# Editing a minibinder against pectinesterase inhibitor 9

Target, pectinesterase inhibitor 9 from Arabidopsis thaliana: TPNRSESDQFIVSSCQTTQYPSLCVHTLSAYATKIRHNNDQDLAQTALIISLARAKSVTIFVAKLTKETPKFKRREYLAIKDCIEVLGNSVDRLAQSVKELARAGHAVASEDFMWKMSNVQTWVSAALTDETTCLDGFSERAMGGKVKRLIRYKVVHVAQVTSNALALVNQFAEKRSVKFP

Starting minibinder, 94 residues: SEEEVEALLEQFRALLEEVEKAPLAELYDIADEMVHLLSNADFLSDEAFDSLMDLVERTGKSAEDGRFTAASVERAMDIAEEVLENGSYDFEAD

Folding the sequences together gives this model.
């Protein structure tokens, strides 16, 4: 439809500045009906919601694997336990960011907007760091196996989605900041 | 067992055919189903599992780029069969 086509074009052009443009386009295109044309807030908000959903899903997946696997080597168990903790922190930060971004969109004063967007940028950046910390725990070659491969696969995806979301948050913050006097 | 291998290949083919036919917006969900299928296949060696995971990732990338066709499904199935028979596949040599 005309609205779908316009939203798709907006998504494609906005995603060009992200680190993973193809992923950005494909993940956001599934939600094109929720993204109004030229609405940077809708785009950033949707990207954060997707990132949060994917982070929650991975946390549940990792927790299920630890309950269903009878034994791990000590180093594997510790790495998995650490990863669950930092992914939980990432989920919390992303959840806070989703709420704060929505509030920032209703800000009347420039100072209030800038403060809220600074919080969002800080928390999403921290969430990305949490996700990459989990990956660092699994980079050691002695930590091979199916469980390591599965966790790494899913966490890399979440980190890439989160990275793209941060880029879109930054674009929103920058473009909206120019509109204030 | 042979029965488990044949069941895995049948389900894997069905998912690959979904990748070929489905809108790109569904690609992540289909890829996730493929990963789930592989994660439940306890009979796979670590090496075979890694090879099949590599195949899933390559399939996803090809589909994102608009390069995954019916011929791609058949090629992916040939690779999957080789992995299950020989234990691995050397994507770099291909």

The site was a helical surface bearing the target's basic K146, R149 and K154 around L150 and Y153, along with H26, A30, R54 and H157. The binder faced it with helices 2 and 3. All structures and binding outcomes came from prediction, not measurement.

## Helix 3 and the preceding loop

The starting design served as the current lead, and the first variant carried V35S, L44D and F49Y. Binder V35 had rested on target Y153, L44 had a backbone hydrogen bond with target K146, and F49 lay against target K146, R149 and L150. This variant was predicted to bind far worse than the lead. It could not be placed reliably on the target, perhaps because three hydrophobic side chains became more polar at once.

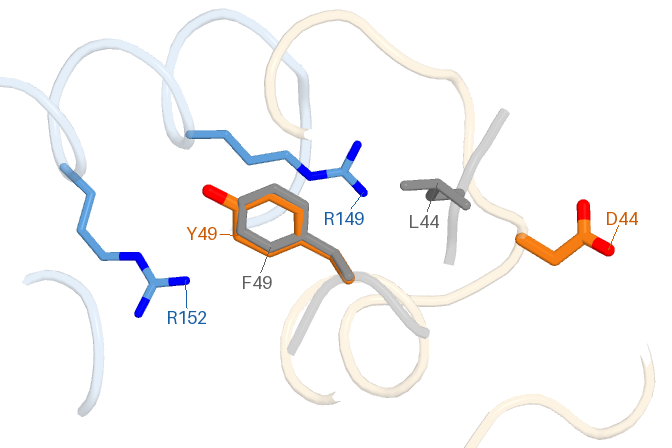
F49Y and L44D near target R149 and R152, with the old binder laid onto the new pose, old side chains gray, new ones orange and target residues blue. Dashes in these pictures mark polar contacts in a single prediction; the text goes by what most predictions agree on, which may be fewer bonds.

D54E lengthened a binder side chain that formed a salt bridge with target R149. Upon this edit, the complex was predicted to form less readily. The bridge survived, but the backbone hydrogen bonds from binder L44 to target K146 and binder D50 to target R149 disappeared. The extra methylene may have nudged the helix out of position.

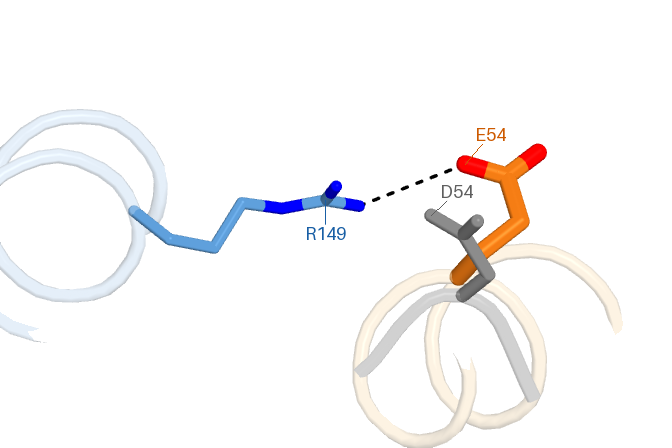
D54E beside target R149.

A41W, L44W and E64Q came together. Binder A41 had grazed target K146, L44 had hydrogen-bonded to it, and E64 had leaned on target H26. The computed effect on binding was unfavorable. W41 took over the backbone bond to K146, W44 found no lasting partner, and Q64 moved to target S22. Binder Y28 also left target R54, suggesting that the far end had shifted.

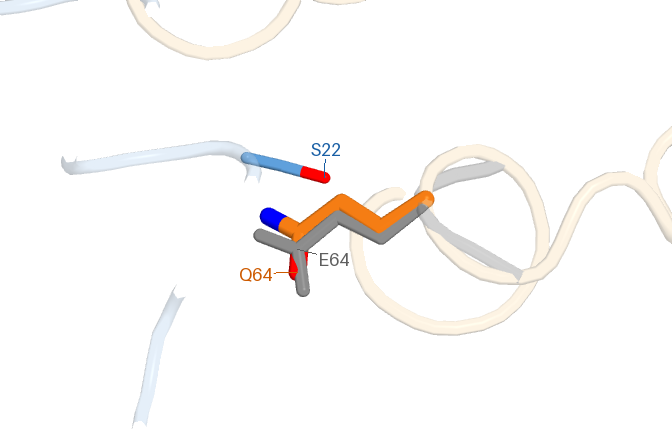
E64Q and target S22, with the old binder laid onto the new pose.

D50Q removed the charge from a binder residue that held target R149 by a salt bridge and a backbone hydrogen bond. In predicted binding, it stood far below the current lead. No dependable docking arrangement emerged. Glutamine can hydrogen-bond but cannot form an ion pair, so the short, charged aspartate probably served as an anchor.

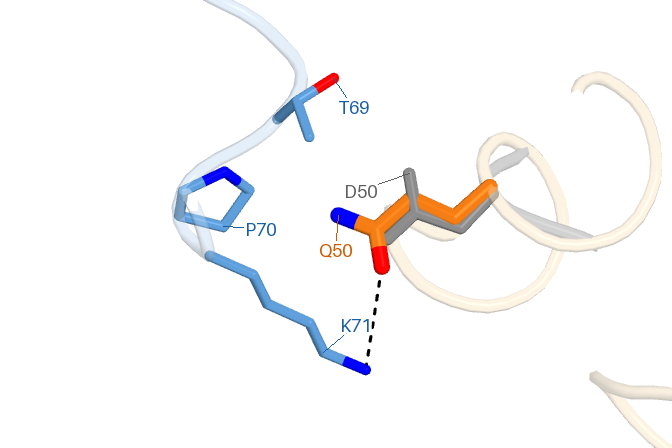
D50Q with target T69, P70 and K71, the old binder overlaid on the new pose.

G60Q added a side chain where binder helix 3 had no regular contact with the target. Relative to the current lead, it seemed to favor complex formation in the model. Q60 lay against target Y153 and hydrogen-bonded to it, plausibly filling unused space; replacing glycine may also have steadied the helix. This variant became the current lead.

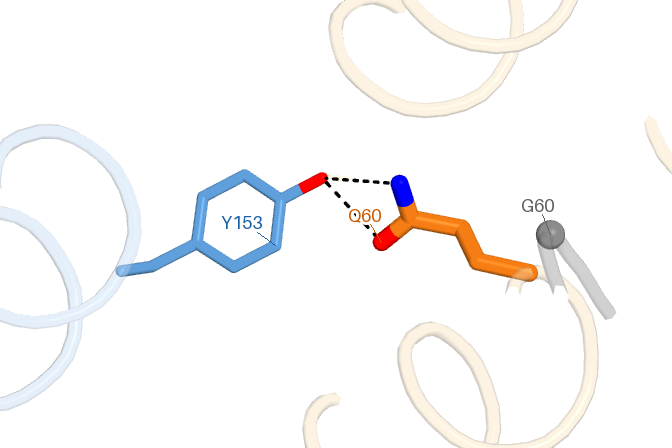
G60Q beside target Y153.

## The edge near target H26 and A30

A25E, D65E and R67K followed. Binder A25 had sat against target A30, D65 had brushed target S22, and R67 had no persistent contact. With these edits, the complex was expected to form less readily. E25 made a backbone hydrogen bond to target H26, while E65 and K67 stayed unengaged. Binder Y28 left target R54, and binder D32 lost its salt bridge to target K154. Glutamate may have been too large for the spot beside A30.

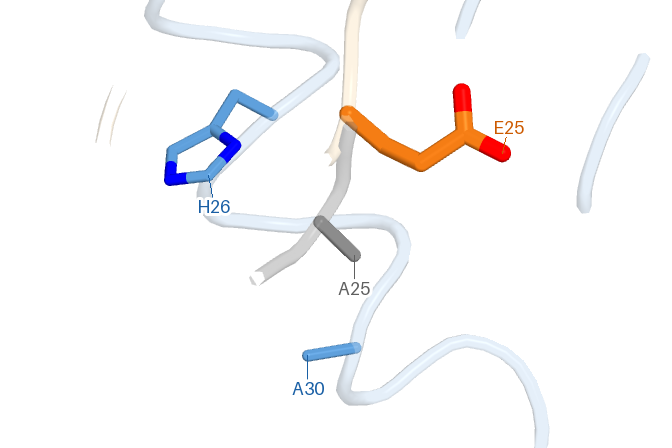
A25E with target H26 and A30.

A25S changed the same neighbor of target A30, alongside I30V and V83I at binder positions outside the interface. This binder underperformed the current lead in predicted binding. S25 formed a backbone hydrogen bond with target H26, and binder Y28 slid from target R54 and H157 to S22 and L23. The two hydrophobic swaps might have altered the binder's internal packing, but no edit was isolated.

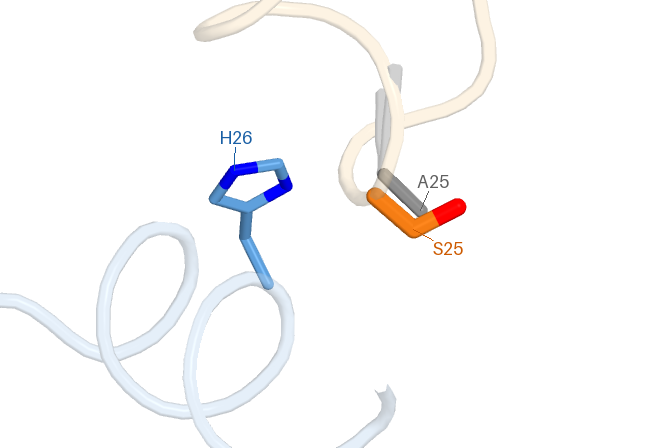
A25S and target H26, with the old binder superimposed on the new pose.

## Around target L150, Y153 and K154

The next variant combined A41E, F49L and D65L. Binder A41 and D65 had only skimmed target K146 and S22, respectively, whereas F49 had spanned target K146, R149 and L150. After these edits, the modelled complex formed far less readily. E41 remained marginal and L65 had no stable partner. L49 kept K146 and L150 but missed R149, and binder D50 lost its backbone bond to that arginine. Leucine probably lacked the ring's reach.

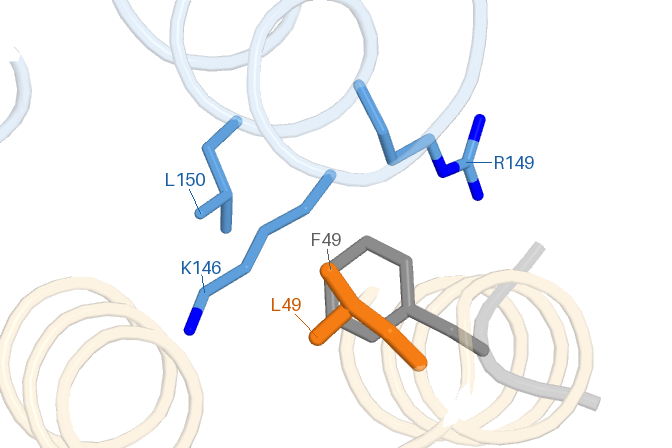
F49L with target K146, R149 and L150.

S39K, D42E and F49Y altered binder S39, which had rested on target L150, D42, which had grazed target K146, and the same phenylalanine. The predicted effect was strongly unfavorable for binding. K39 kept L150 and gained a salt bridge to target E68, while E42 stayed peripheral. However, Y49 no longer touched L150, and binder D50 again lost its backbone bond to target R149. The new ion pair apparently could not offset the disturbance.

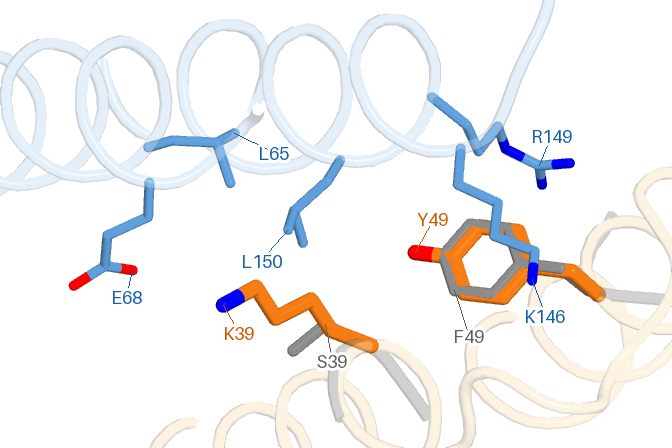
F49Y and S39K among target L65, E68, K146, R149 and L150.

V35I added one carbon to a binder side chain lying on target Y153. Its computed binding fell far short of the current lead's. I35 still touched Y153, and binder S39 gained a backbone bond to target K146, but binder Y28 left target R54 and binder D50 lost its backbone bond to target R149. Changes at both ends suggested a center too tight for extra bulk.

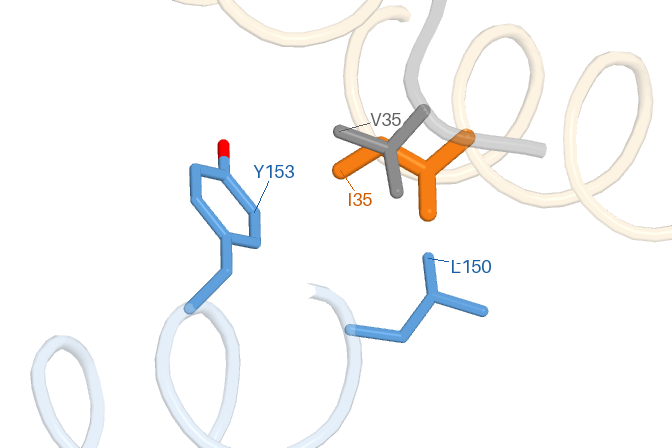
V35I with target L150 and Y153.

A25S returned with H36D and E64Q. Binder A25 had touched target A30 and E64 target H26, while H36 had no consistent partner. Compared with the current lead, the set was predicted to favor complex formation greatly. S25 stayed on A30, Q64 released H26, D36 formed a salt bridge with target K154, and binder Y28 gained target Y153. A second carboxylate at K154 was a plausible cause, although H36D was never tried alone. All three edits were carried forward.

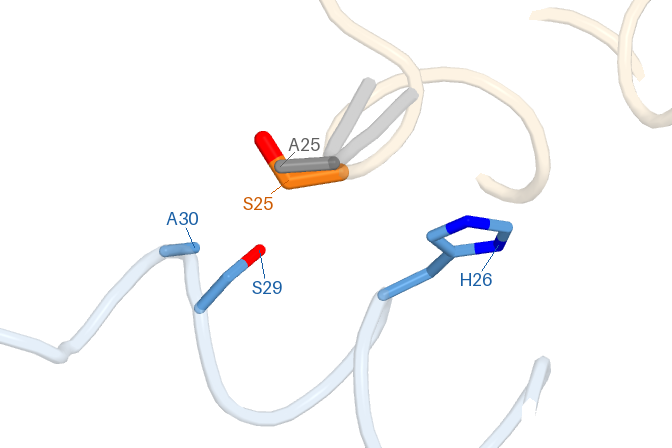
A25S with target H26, S29 and A30.

S25E, D36H and A70E replaced binder S25 on target A30, D36 at target K154, and the noncontacting A70. Carrying them, the binder was expected to form its complex much less readily. H36 lost the salt bridge, E25 made a backbone bond to target H26, and E70 stayed uninvolved. Binder Y28 came off target R54 and Y153. This fit a preference for an acid at 36 and a small residue at 25, without separating the two.

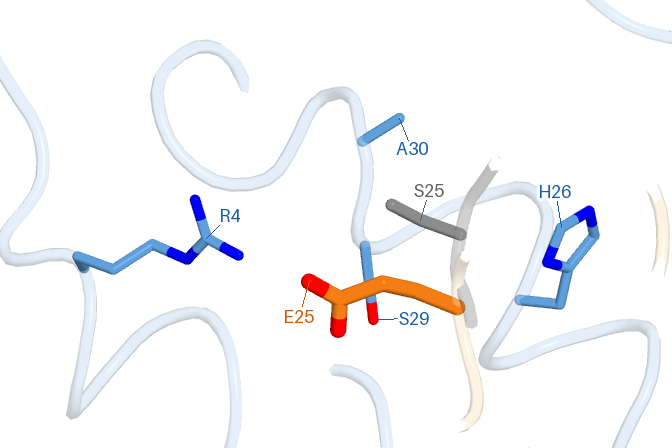
S25E with target R4, H26, S29 and A30.

## Helix 2 and its surroundings

I30V, N40G and E92A changed binder positions with no sustained target contact. This variant roughly matched the current lead in predicted binding and was not kept. The new residues also stayed off the target. Binder D29 gained a salt bridge to target R54 while binder Q60 lost its packing against target Y153, changes that may have cancelled.

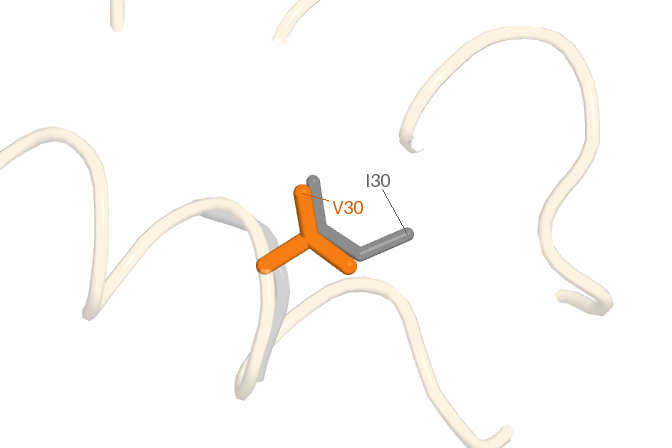
I30V, with no target residue close enough to draw.

D36H, S39D and E74D edited the binder's D36 bridge to target K154, its S39 contact with target L150, and the noncontacting E74. Upon these edits, the complex was computed to form far less readily. D39 kept L150 and gained a salt bridge and backbone bond to target K146, but H36 and D74 held nothing. The binder shifted, pulling its S25 off target A30 and its Y28 off target R54. Pairing with K146 seemed no substitute for the earlier arrangement.

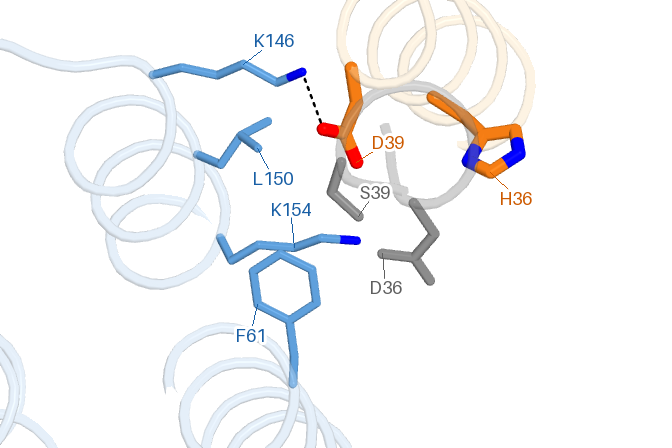
S39D and D36H with target F61, K146, L150 and K154.

V5R, L27I and N40G involved residues of binder helices 1 and 2 that had no regular target partner. The modelled effect on binding was favorable. None of the replacements engaged the target either, so the contacts did not explain the gain. This variant became the current lead.

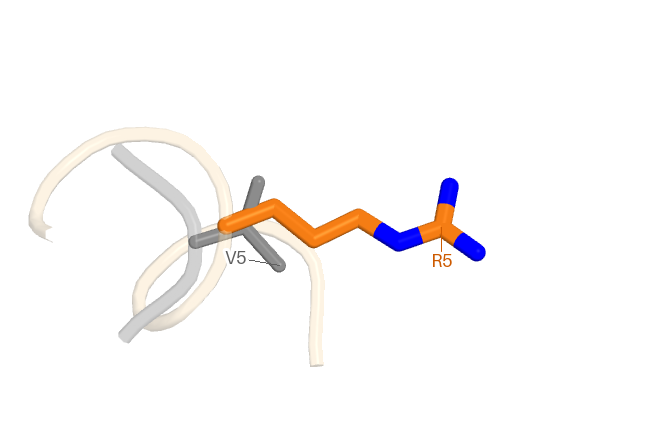
V5R, with no target residue near enough to be shown.

## The patch at target K146, R149 and L150

V35Y, S39E and F49D were tried together. Binder V35 had rested on target Y153, and F49 on target K146, R149 and L150. S39 by then touched target F61 and L150 and had a backbone bond to K146. In predicted binding, the set trailed the current lead by a wide margin. No reliable placement was found. Crowding at 35 and charges against nonpolar surface were both plausible causes.

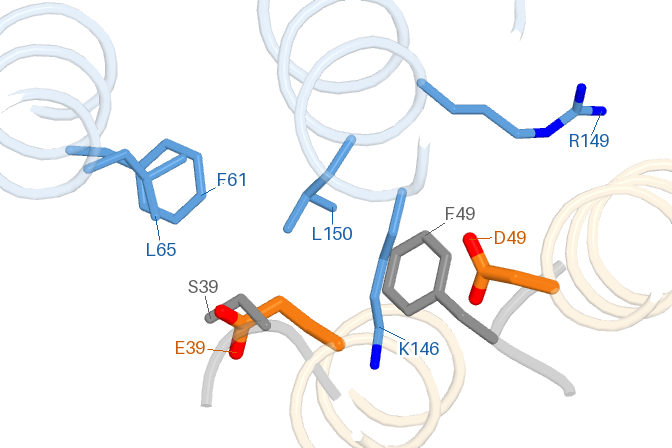
S39E and F49D with target F61, L65, K146, R149 and L150.

A31L, F49W and Q64E changed that same phenylalanine, plus binder A31 and Q64, which had lightly brushed target Y153 and H26, respectively. Relative to the current lead, the edits seemed to disfavor complex formation in the model. L31 and E64 remained marginal, and W49 kept the phenylalanine's partners. Binder Y28, however, moved from target R54 and Y153 toward L23 and H26, so added bulk may have tilted the binder.

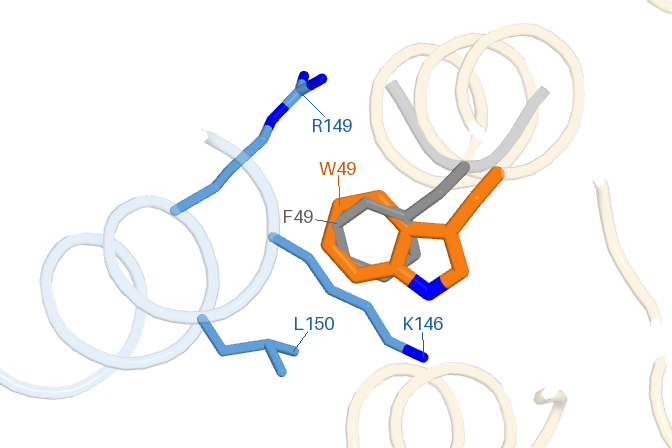
F49W with target K146, R149 and L150.

## The whole interface

The best design carried V5R, A25S, L27I, H36D, N40G, G60Q and E64Q. It was predicted to bind far better than the start, with a confidently modelled interface.

Final sequence: SEEEREALLEQFRALLEEVEKAPLSEIYDIADEMVDLLSGADFLSDEAFDSLMDLVERTQKSAQDGRFTAASVERAMDIAEEVLENGSYDFEAD

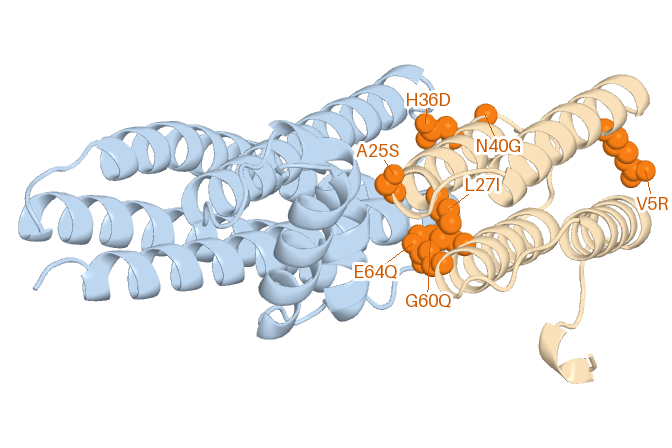
The final complex, with the target pale blue, the binder pale orange and side chains that differ from the start as orange spheres.

The predictions favored acidic binder residues facing the target's basic ones: D50, D54 and E57 at target R149, D32 and D36 at target K154, D42 at target K146, and D29 at target R54. Aspartate did better than glutamine at 50 and glutamate at 54.

Among these charges, they favored closely sized binder side chains: F49 across target K146, R149 and L150, V35 and M53 on target Y153, and Q60 hydrogen-bonding to that tyrosine. Small residues appeared to suit binder positions 25 and 39, with binder Y28 seated on target R54, Y153 and H157.

The predictions argued against enlarging binder V35 and, on the evidence of combined edits only, against replacing F49 or placing charges at 25 and 39. Variants that drew binder Y28 off target R54, or broke binder D50's backbone bond to target R149, were consistently predicted to bind worse, even when they gained contacts elsewhere.